# Recognition of an ACT domain by a nanobody

The target was an ACT domain-containing protein from the PVC group of bacteria, and the sequence used may represent just one of its domains.

Target sequence: MGSTLFFLYEDRPGVIGAIGRLLADAHINIEDMRNPHDRETNRSLAILKVNQQVSTEVMERIRTEITARAAFYIKF

Starting nanobody: QVQLQESGGGLVQAGGSLRLSCAASGRTSSIIIMGWFRQAPGKEREFVATIIVGFGSTYYTDSVKGRFTISRDNAKNTVYLQMNSLKPDDTAVYYCAANSGDLGLLIGLNAVDYWGQGTQVTVSS

Predicted structure:
């Protein structure tokens, strides 16, 4: 039923906030979130577990807003 | 360009183990995600496991959790899938997959940049 969303991005302030706002606008609740950082590349990965499928439109909107290097999901 | 070469497939009895390898060559420094998919006869290709390069985070489809382990050898640009407690339902062609940051766009709404040729895994009763 749920999905895990992944966004790889150049680390900078405001990215997690933007992801959260866009998911909230789509009425999607975040059940769990992790945000590891890679110091060598200065990139971060946002890993979000949500309790519903996320549309391609919402994924693309988030990717574009945060200028993600990669955006994908794994559904269960 | 990235080339992926799988190895390690074969025939094994139920309850047995196999270790698949996927060696990446070419422009490997741009790879950000590696993983495994599988396709059973008459079924669509399905996600099995993924590892995020640099972060080490791993994710698995539910049916293989606790039995399969994905890992990566950074020095060799090689990803492994350790498959334990194999079941007949695990019978499939297993494909290595990789996504590159060089493409810079939406990746992984089930889109994969590079595929290997596949290696057959057959689990007998």
């Amino acid at each position: 039923m749920g999905s895990t969303l992944f966004f790889l991005y150049e680390d900078r302030p405001g990215v997690i906030g933007a992801i959260g706002r866009l998911l909230a606008d789509a009425h999607i609740n975040i059940e769990d979130m992790r945000n590891p950082h890679d110091r060598e590349t200065n990139r971060s990965l946002a890993i979000l577990k949500v309790n519903q499928q996320v549309s391609t439109e919402v994924m693309e909107r988030i990717r574009t807003e945060i200028t993600a290097r990669a955006a994908f999901y794994i559904k269960f | 360009q990235v080339q992926l070469q799988e190895s390690g497939g074969g025939l094994v009895q139920a309850g047995g183990s196999l270790r698949l390898s996927c060696a990446a060559s070419g422009r490997t420094s741009s790879i950000i995600i590696m993983g495994w998919f599988r396709q059973a006869p008459g079924k669509e290709r399905e996600f099995v496991a993924t590892i995020i390069v640099g972060f080490g985070s791993t994710y698995y489809t539910d049916s293989v959790k606790g039995r399969f382990t994905i890992s990566r050898d950074n020095a060799k640009n090689t990803v492994y899938l350790q498959m334990n407690s194999l079941k007949p339902d695990d019978t499939a062609v297993y494909y290595c997959a990789a996504n590159s940051g060089d493409l810079g766009l939406l990746i992984g709404l089930n889109a994969v940049d590079y595929w290997g040729q596949g290696t057959q895994v057959t689990v007998s009763s």

The site was a largely hydrophobic face of the target's β-strands, including F6, L8, L45, I47, F72 and I74, bordered by a loop bearing P36, H37 and D38. The starting nanobody met it mainly through I52, F55 and Y59 of CDR2, with I33 of CDR1, framework F47 and L106 of CDR3 also in contact. Residues are numbered sequentially along each chain, not by an antibody scheme.

All structures and changes in binding were computed, and none was checked by experiment. Each candidate was made from the incumbent, the best design up to that point, and compared with it.

## 1. I107T

With I107T in CDR3, the nanobody was expected to be a much stronger binder, and this candidate became the incumbent. The isoleucine had only grazed target A71 and F72, and the smaller, polar threonine found no lasting partner. The pose shifted, however: the nanobody gained a backbone hydrogen bond from S100 to target R69 and a salt bridge from D102 to target R63. The benefit probably came from this repositioning.

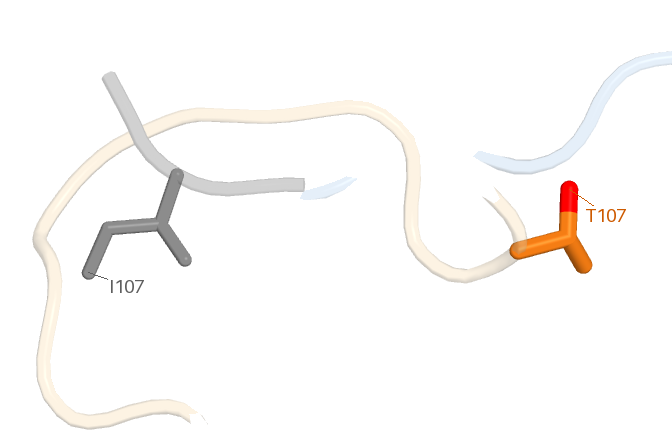
I107T, with the old binder laid onto the new pose, the old side chain gray and the new one orange; target residues, blue in these close-ups, are too distant to appear here. The close-ups each come from a single predicted structure, whose polar contacts are dashed; the text goes by what most predictions agree on, which may be fewer bonds.

## 2. L103M and L106D

Together, L103M and L106D were predicted to be very harmful. L103 had rested against target M59, E60 and A71, whereas methionine merely brushed R69. L106 had covered target F6, F72 and I74 and shared a backbone hydrogen bond with Y73; aspartate kept none of this. The newly won links to R63 and R69 also vanished. A charge plausibly suited that hydrophobic patch poorly, although either mutation could have been responsible.

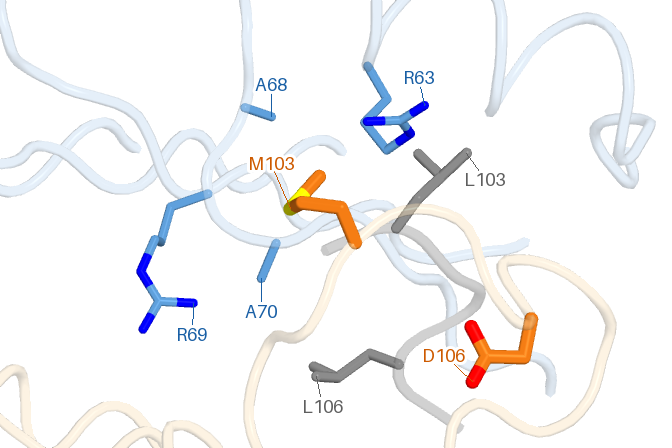
L103M and L106D, with the old binder laid onto the new pose, beside target R63, A68, R69 and A70.

## 3. F55M

The CDR2 mutation F55M was expected to give a far weaker binder. The phenylalanine had nestled among target L8, P36, H37, D38, R43, S44 and L45, and with methionine no reliable complex could be modelled. Since both side chains are hydrophobic, the site seemed to depend on the size and flat shape of the phenyl ring.

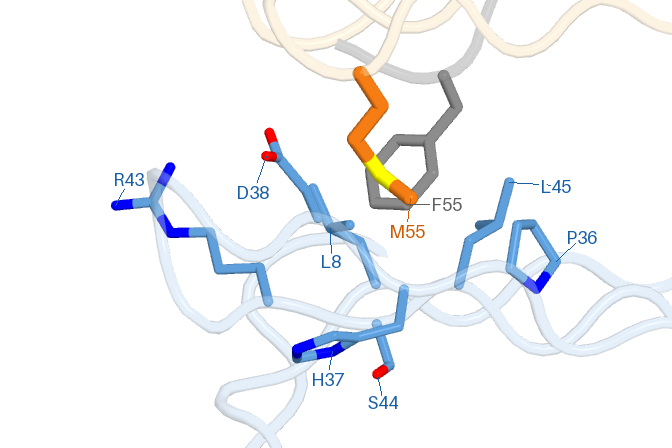
F55M among target L8, P36, H37, D38, R43, S44 and L45.

## 4. L105D and L106I

The pairing of L105D with L106I was predicted to be helpful and was carried forward. Aspartate lay against target Y73, as leucine had. I106 gave up target F6 but retained F72, I74 and the backbone bond to Y73. Elsewhere, the nanobody's G101 paired its backbone with target A71 as backbone bonds to R69 were lost, and I32 reached target A70. CDR3 may have fitted the target's strand better, but neither mutation could be credited alone.

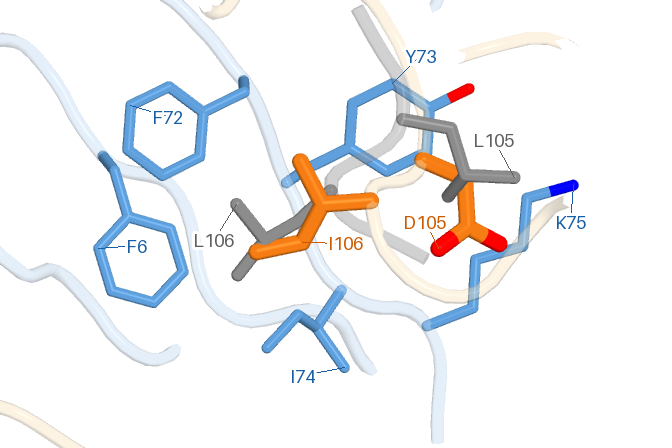
L105D and L106I beside target F6, F72, Y73, I74 and K75.

## 5. G101L and L103W

A candidate carrying G101L and L103W was expected to be a much weaker binder. Leucine at 101 lost the glycine's backbone bond to target A71. Tryptophan kept its own bond to A71 but exchanged target M59, E60 and R63 for T56 and A71. Although nanobody D102 and G104 gained backbone bonds to A71, I32 left target L8 and A70. The added bulk may have distorted CDR3.

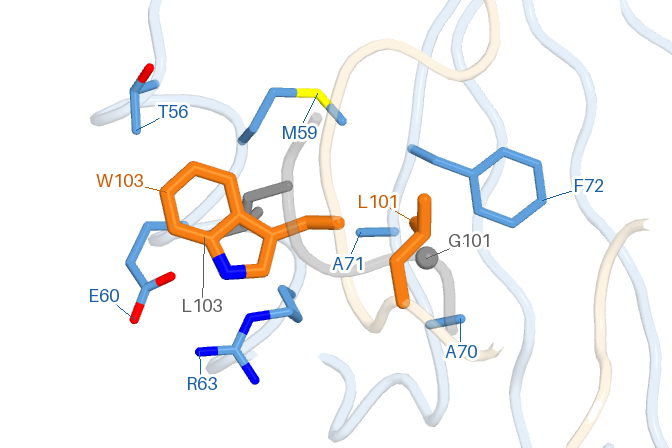
G101L and L103W with target T56, M59, E60, R63, A70, A71 and F72.

## 6. T107H

T107H was predicted to be harmful. By this stage the threonine touched target I74, and histidine did likewise, while nanobody D105 gained contact with target K75. The contacts did not explain the loss, though threonine's advantage over both isoleucine and histidine suggested that a small side chain suited this position.

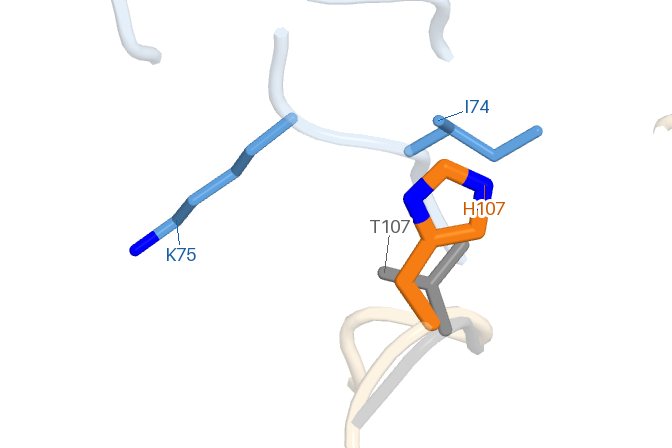
T107H next to target I74 and K75.

## 7. F55Q and Y59W

Combining F55Q and Y59W gave what was expected to be a far weaker binder. Glutamine retained only target P36 and L45 from the phenylalanine's broad set of neighbors, whereas tryptophan preserved the tyrosine's contacts with target F6 and I74. In view of F55M, the missing phenyl ring was the likelier cause, but the tryptophan was not tested separately.

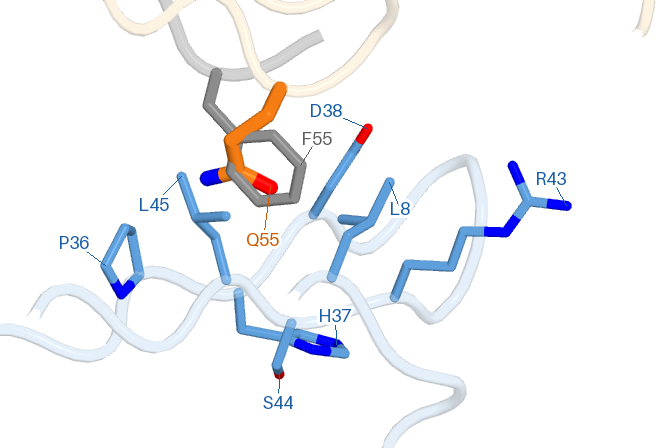
F55Q among target L8, P36, H37, D38, R43, S44 and L45.

## 8. G104Q

The mutation G104Q was predicted to be harmless, with no clear gain, so the incumbent stayed. Glycine and glutamine made the same backbone hydrogen bond with target Y73. The position apparently contributed through its main chain and had room for this side chain.

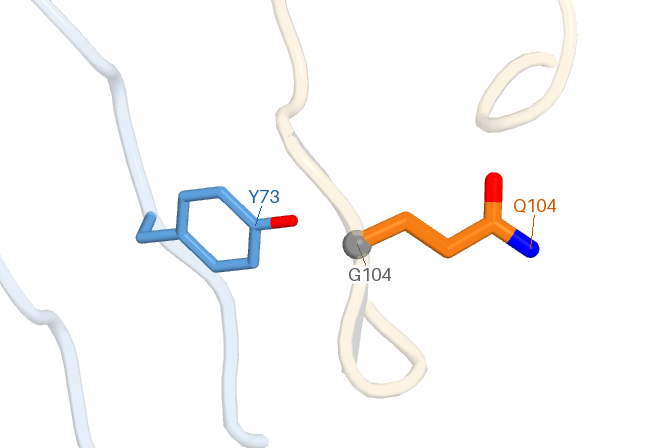
G104Q beside target Y73.

## 9. F55W and I106R

Introducing F55W with I106R was predicted to be very harmful. No trustworthy pose emerged, so new contacts could not be assigned. The tryptophan may have been too large for the site between target L8, P36 and L45, and the arginine put a charge where isoleucine had covered target F72 and I74. Either might have sufficed.

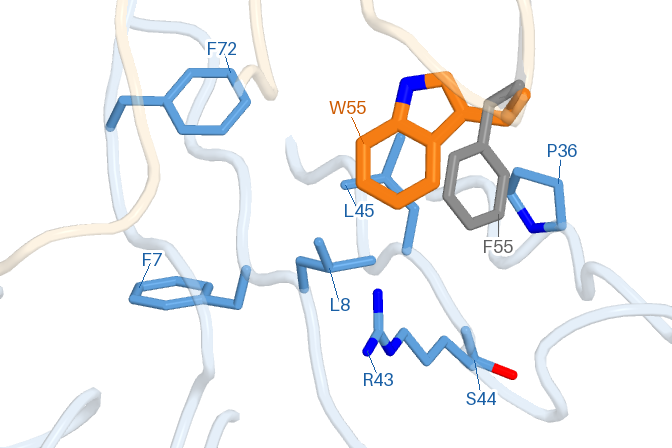
F55W, with the variant laid onto the earlier design's pose, near target F7, L8, P36, L45 and F72.

## 10. I52N

On its own, I52N was expected to make the nanobody a much weaker binder. Isoleucine had sat against target F6, L45 and F72; asparagine only skimmed the last two, and nanobody I32 lost target L8. A polar amide was probably a poor match for a patch offering no side-chain hydrogen-bond partners.

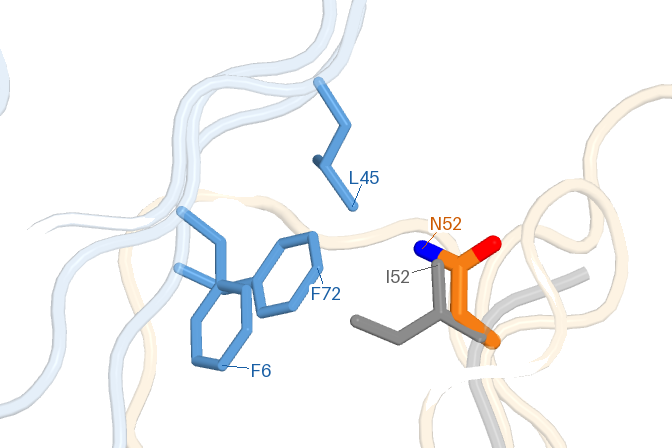
I52N facing target F6, L45 and F72.

## 11. D105T

D105T was predicted to be very harmful. Threonine stayed against target Y73 and even added a hydrogen bond to its backbone, but the salt bridge between nanobody D102 and target R63 disappeared. The aspartate may have helped set the loop's conformation, or its charge may have suited nearby target K75, although no salt bridge to that lysine was seen.

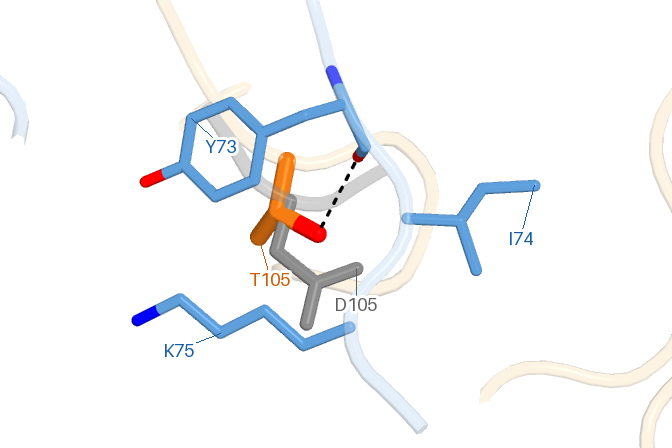
D105T alongside target Y73, I74 and K75.

## 12. G54K and Y59G

With G54K and Y59G, a far weaker binder was expected. Where glycine had scarcely reached target D38, lysine formed a salt bridge with target E40. Removing the tyrosine ring, however, gave up target F6 and most of the contact with I74, and the nanobody's D102 lost its bridge to target R63. The lost aromatic cover probably outweighed the new charge pair.

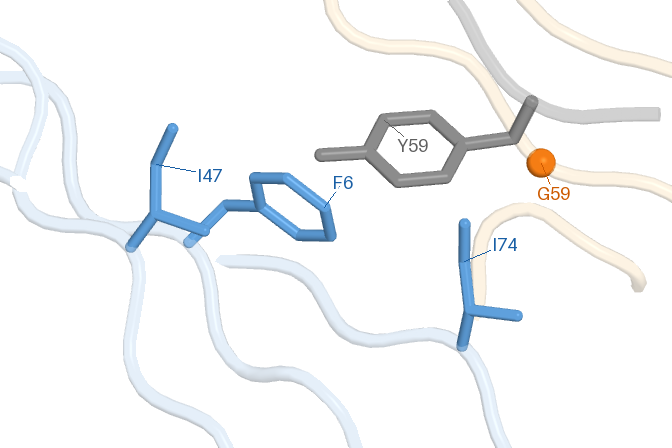
Y59G opposite target F6, I47 and I74.

## 13. G101A and L103E

The mutations G101A and L103E were jointly predicted to be very harmful. Both original residues had shared backbone bonds with target A71, and L103 had leaned on target M59, E60 and R63. The candidate could not be placed with any certainty. Glutamate may have been repelled by E60, or alanine may have disfavored a backbone shape open to glycine.

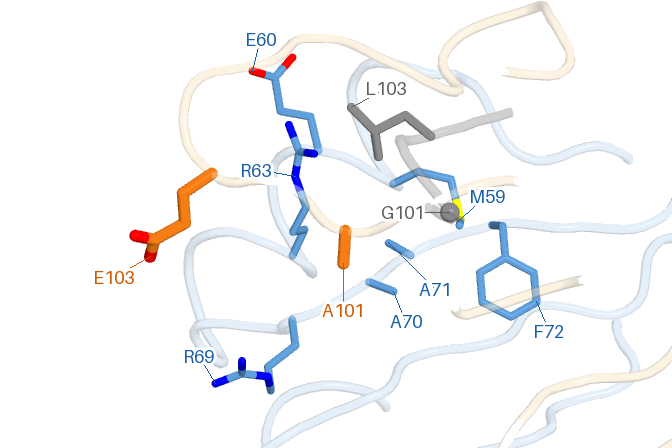
G101A and L103E, with the variant laid onto the earlier design's pose, near target M59, E60, R63, A71 and F72.

## 14. L103H and D105T

The candidate bearing L103H and D105T was expected to be a much weaker binder. Histidine held none of the leucine's contacts, and T105 paired its backbone with target A71 instead of resting on Y73. The pose moved, drawing nanobody I32 and I52 off target F72, and Y59 off target I74. Because D105T alone had fared badly, the histidine's share was uncertain.

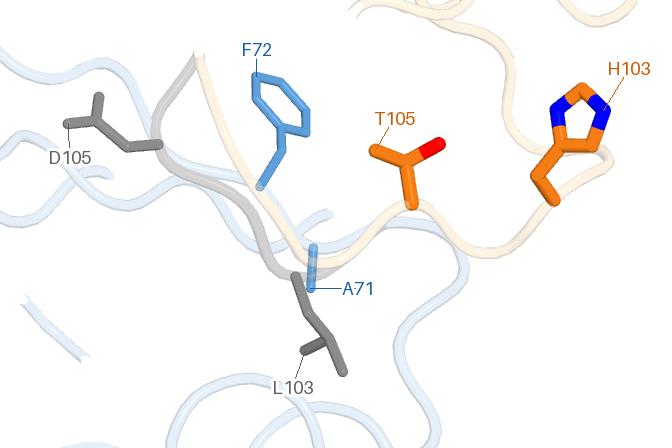
L103H and D105T, with the old binder laid onto the new pose, beside target A71 and F72.

## 15. G54R and S100L

G54R together with S100L was expected to yield a stronger binder, and the candidate replaced the incumbent. Unlike glycine, arginine lay along target D38 and T41 and formed salt bridges with D38 and E40. L100 made a backbone hydrogen bond to target R69, where serine had just grazed A70. Nanobody L103 gained target Y73, while both it and D102 let go of target R63. Matching the acidic loop with a positive charge was a plausible source of the gain, though the mutations were not separated.

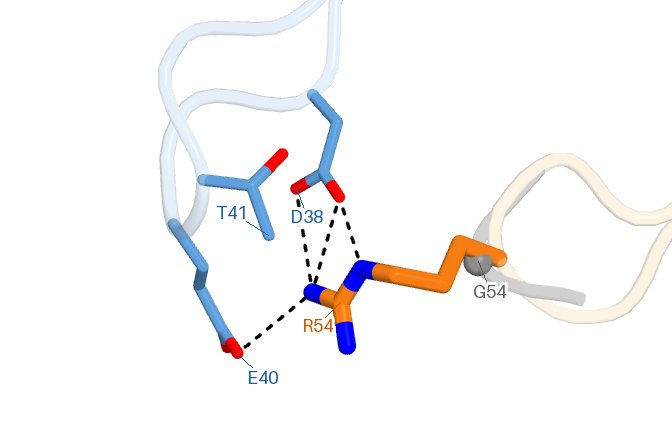
G54R beside target D38, E40 and T41.

## 16. I32D and L100W

Pairing I32D in CDR1 with L100W was predicted to be very harmful. Isoleucine had spanned target L8, R69, A70 and F72. Aspartate formed a salt bridge with R69 and kept L8 but lost A70 and F72, while tryptophan dropped the backbone bond to R69. The nanobody's G101 and L103 also lost their bonds to target A71. The new charge pair apparently could not make up for these losses.

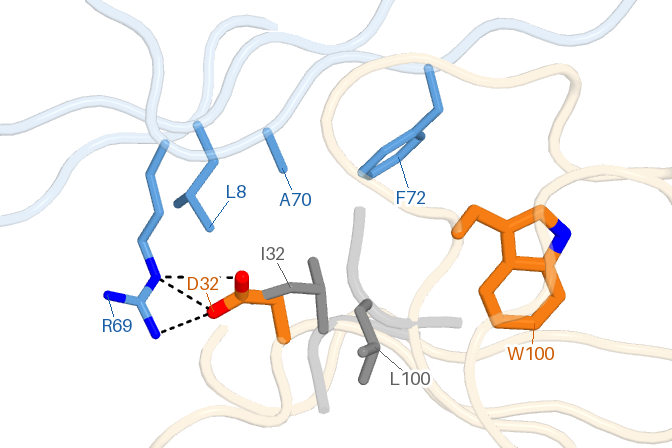
I32D and L100W near target L8, R69, A70 and F72.

## 17. I32Q and L100E

A far weaker binder was expected from I32Q and L100E. Glutamine lost target F72 and only brushed L8, R69 and A70, and glutamate formed no stable contact in place of the bond to R69. The return of the salt bridge from nanobody D102 to target R63 did not compensate. Position 32 seemed to prefer a hydrophobic side chain, although position 100 had changed in both tests.

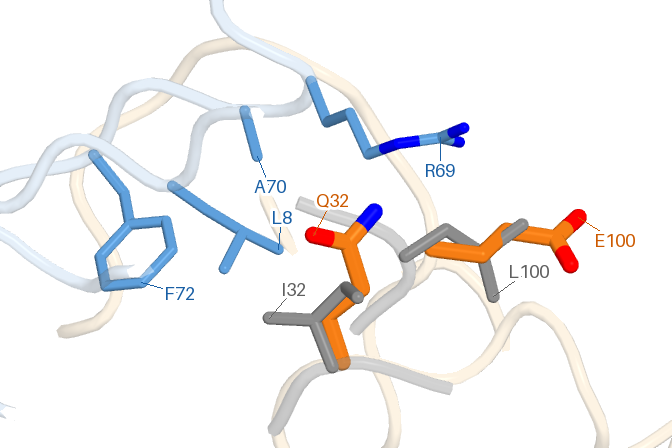
I32Q and L100E near target L8, R69, A70 and F72.

## 18. G101D and D105F

In combination, G101D and D105F were predicted to be very harmful. D101 traded the backbone bond with target A71 for contact with L8 and a salt bridge to R43, while F105 left target Y73 and only skirted R63. In the shifted pose, nanobody L100 lost target R69, and L103 lost target M59 and E60. CDR3 appeared to have slipped out of register with the target's strand.

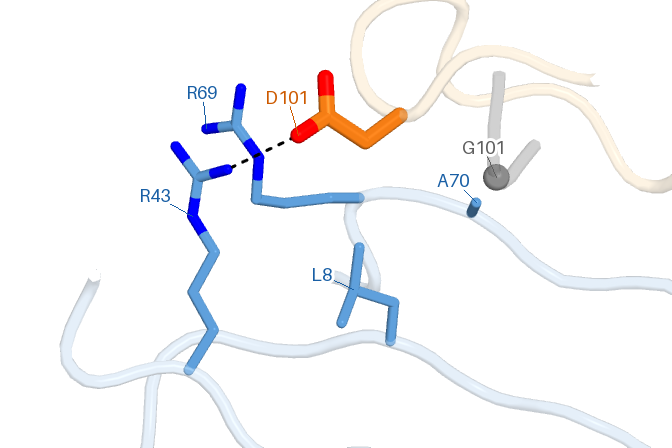
G101D, with the old binder laid onto the new pose, among target L8, R43, R69 and A70.

## 19. Y59M and G104Y

Y59M with G104Y was expected to produce a much weaker binder. Methionine kept target I74 but lost F6. Y104 preserved the backbone bond to target Y73, although neighboring L103 lost contact with that residue. As glutamine had been tolerated at 104, suspicion fell on the missing ring at 59, but crowding by the larger tyrosine remained possible.

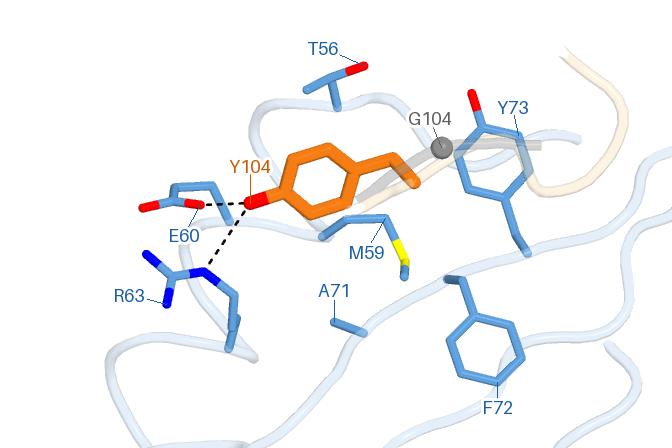
G104Y near target M59, E60, R63, A71, F72 and Y73.

## The resulting design

The best design was candidate 15, which carried G54R, S100L, L105D, L106I and T107 in place of the original I107. Its interface was modelled with confidence, and it was expected to be a much stronger binder than the starting nanobody.

Final nanobody: QVQLQESGGGLVQAGGSLRLSCAASGRTSSIIIMGWFRQAPGKEREFVATIIVRFGSTYYTDSVKGRFTISRDNAKNTVYLQMNSLKPDDTAVYYCAANLGDLGDITGLNAVDYWGQGTQVTVSS

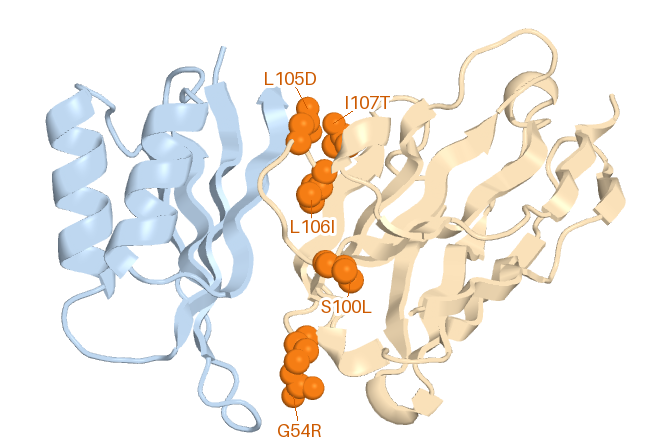
The final complex, with the target pale blue, the nanobody pale orange and the side chains that differ from the start shown as orange spheres.

## What the target favored

The predictions favored hydrophobic cover for the target's strands. The clearest needs were the nanobody's F55, a phenyl ring between target L8, L45 and the P36–D38 loop, and I52, an aliphatic side chain over target F6, L45 and F72. Paired mutations also pointed to keeping Y59 over target F6 and I74, I32 over L8 and F72, L103 against M59 and E60, and isoleucine or leucine at 106 over F72 and I74.

They also favored a CDR3 whose backbone ran along target A71 to Y73, bonded through G101, L103, G104 and I106. Aspartate at 105 and a small threonine at 107 were preferred, and 104 accepted glutamine. Every candidate that replaced G101 fared badly, though none changed it alone. At the rim, arginine at 54 complemented target D38 and E40 in the best design.

The changes to avoid, on these predictions, were polar or charged residues over the hydrophobic face, any departure from phenylalanine at 55, and new salt bridges or hydrogen bonds bought at the cost of hydrophobic contact or the fit of CDR3.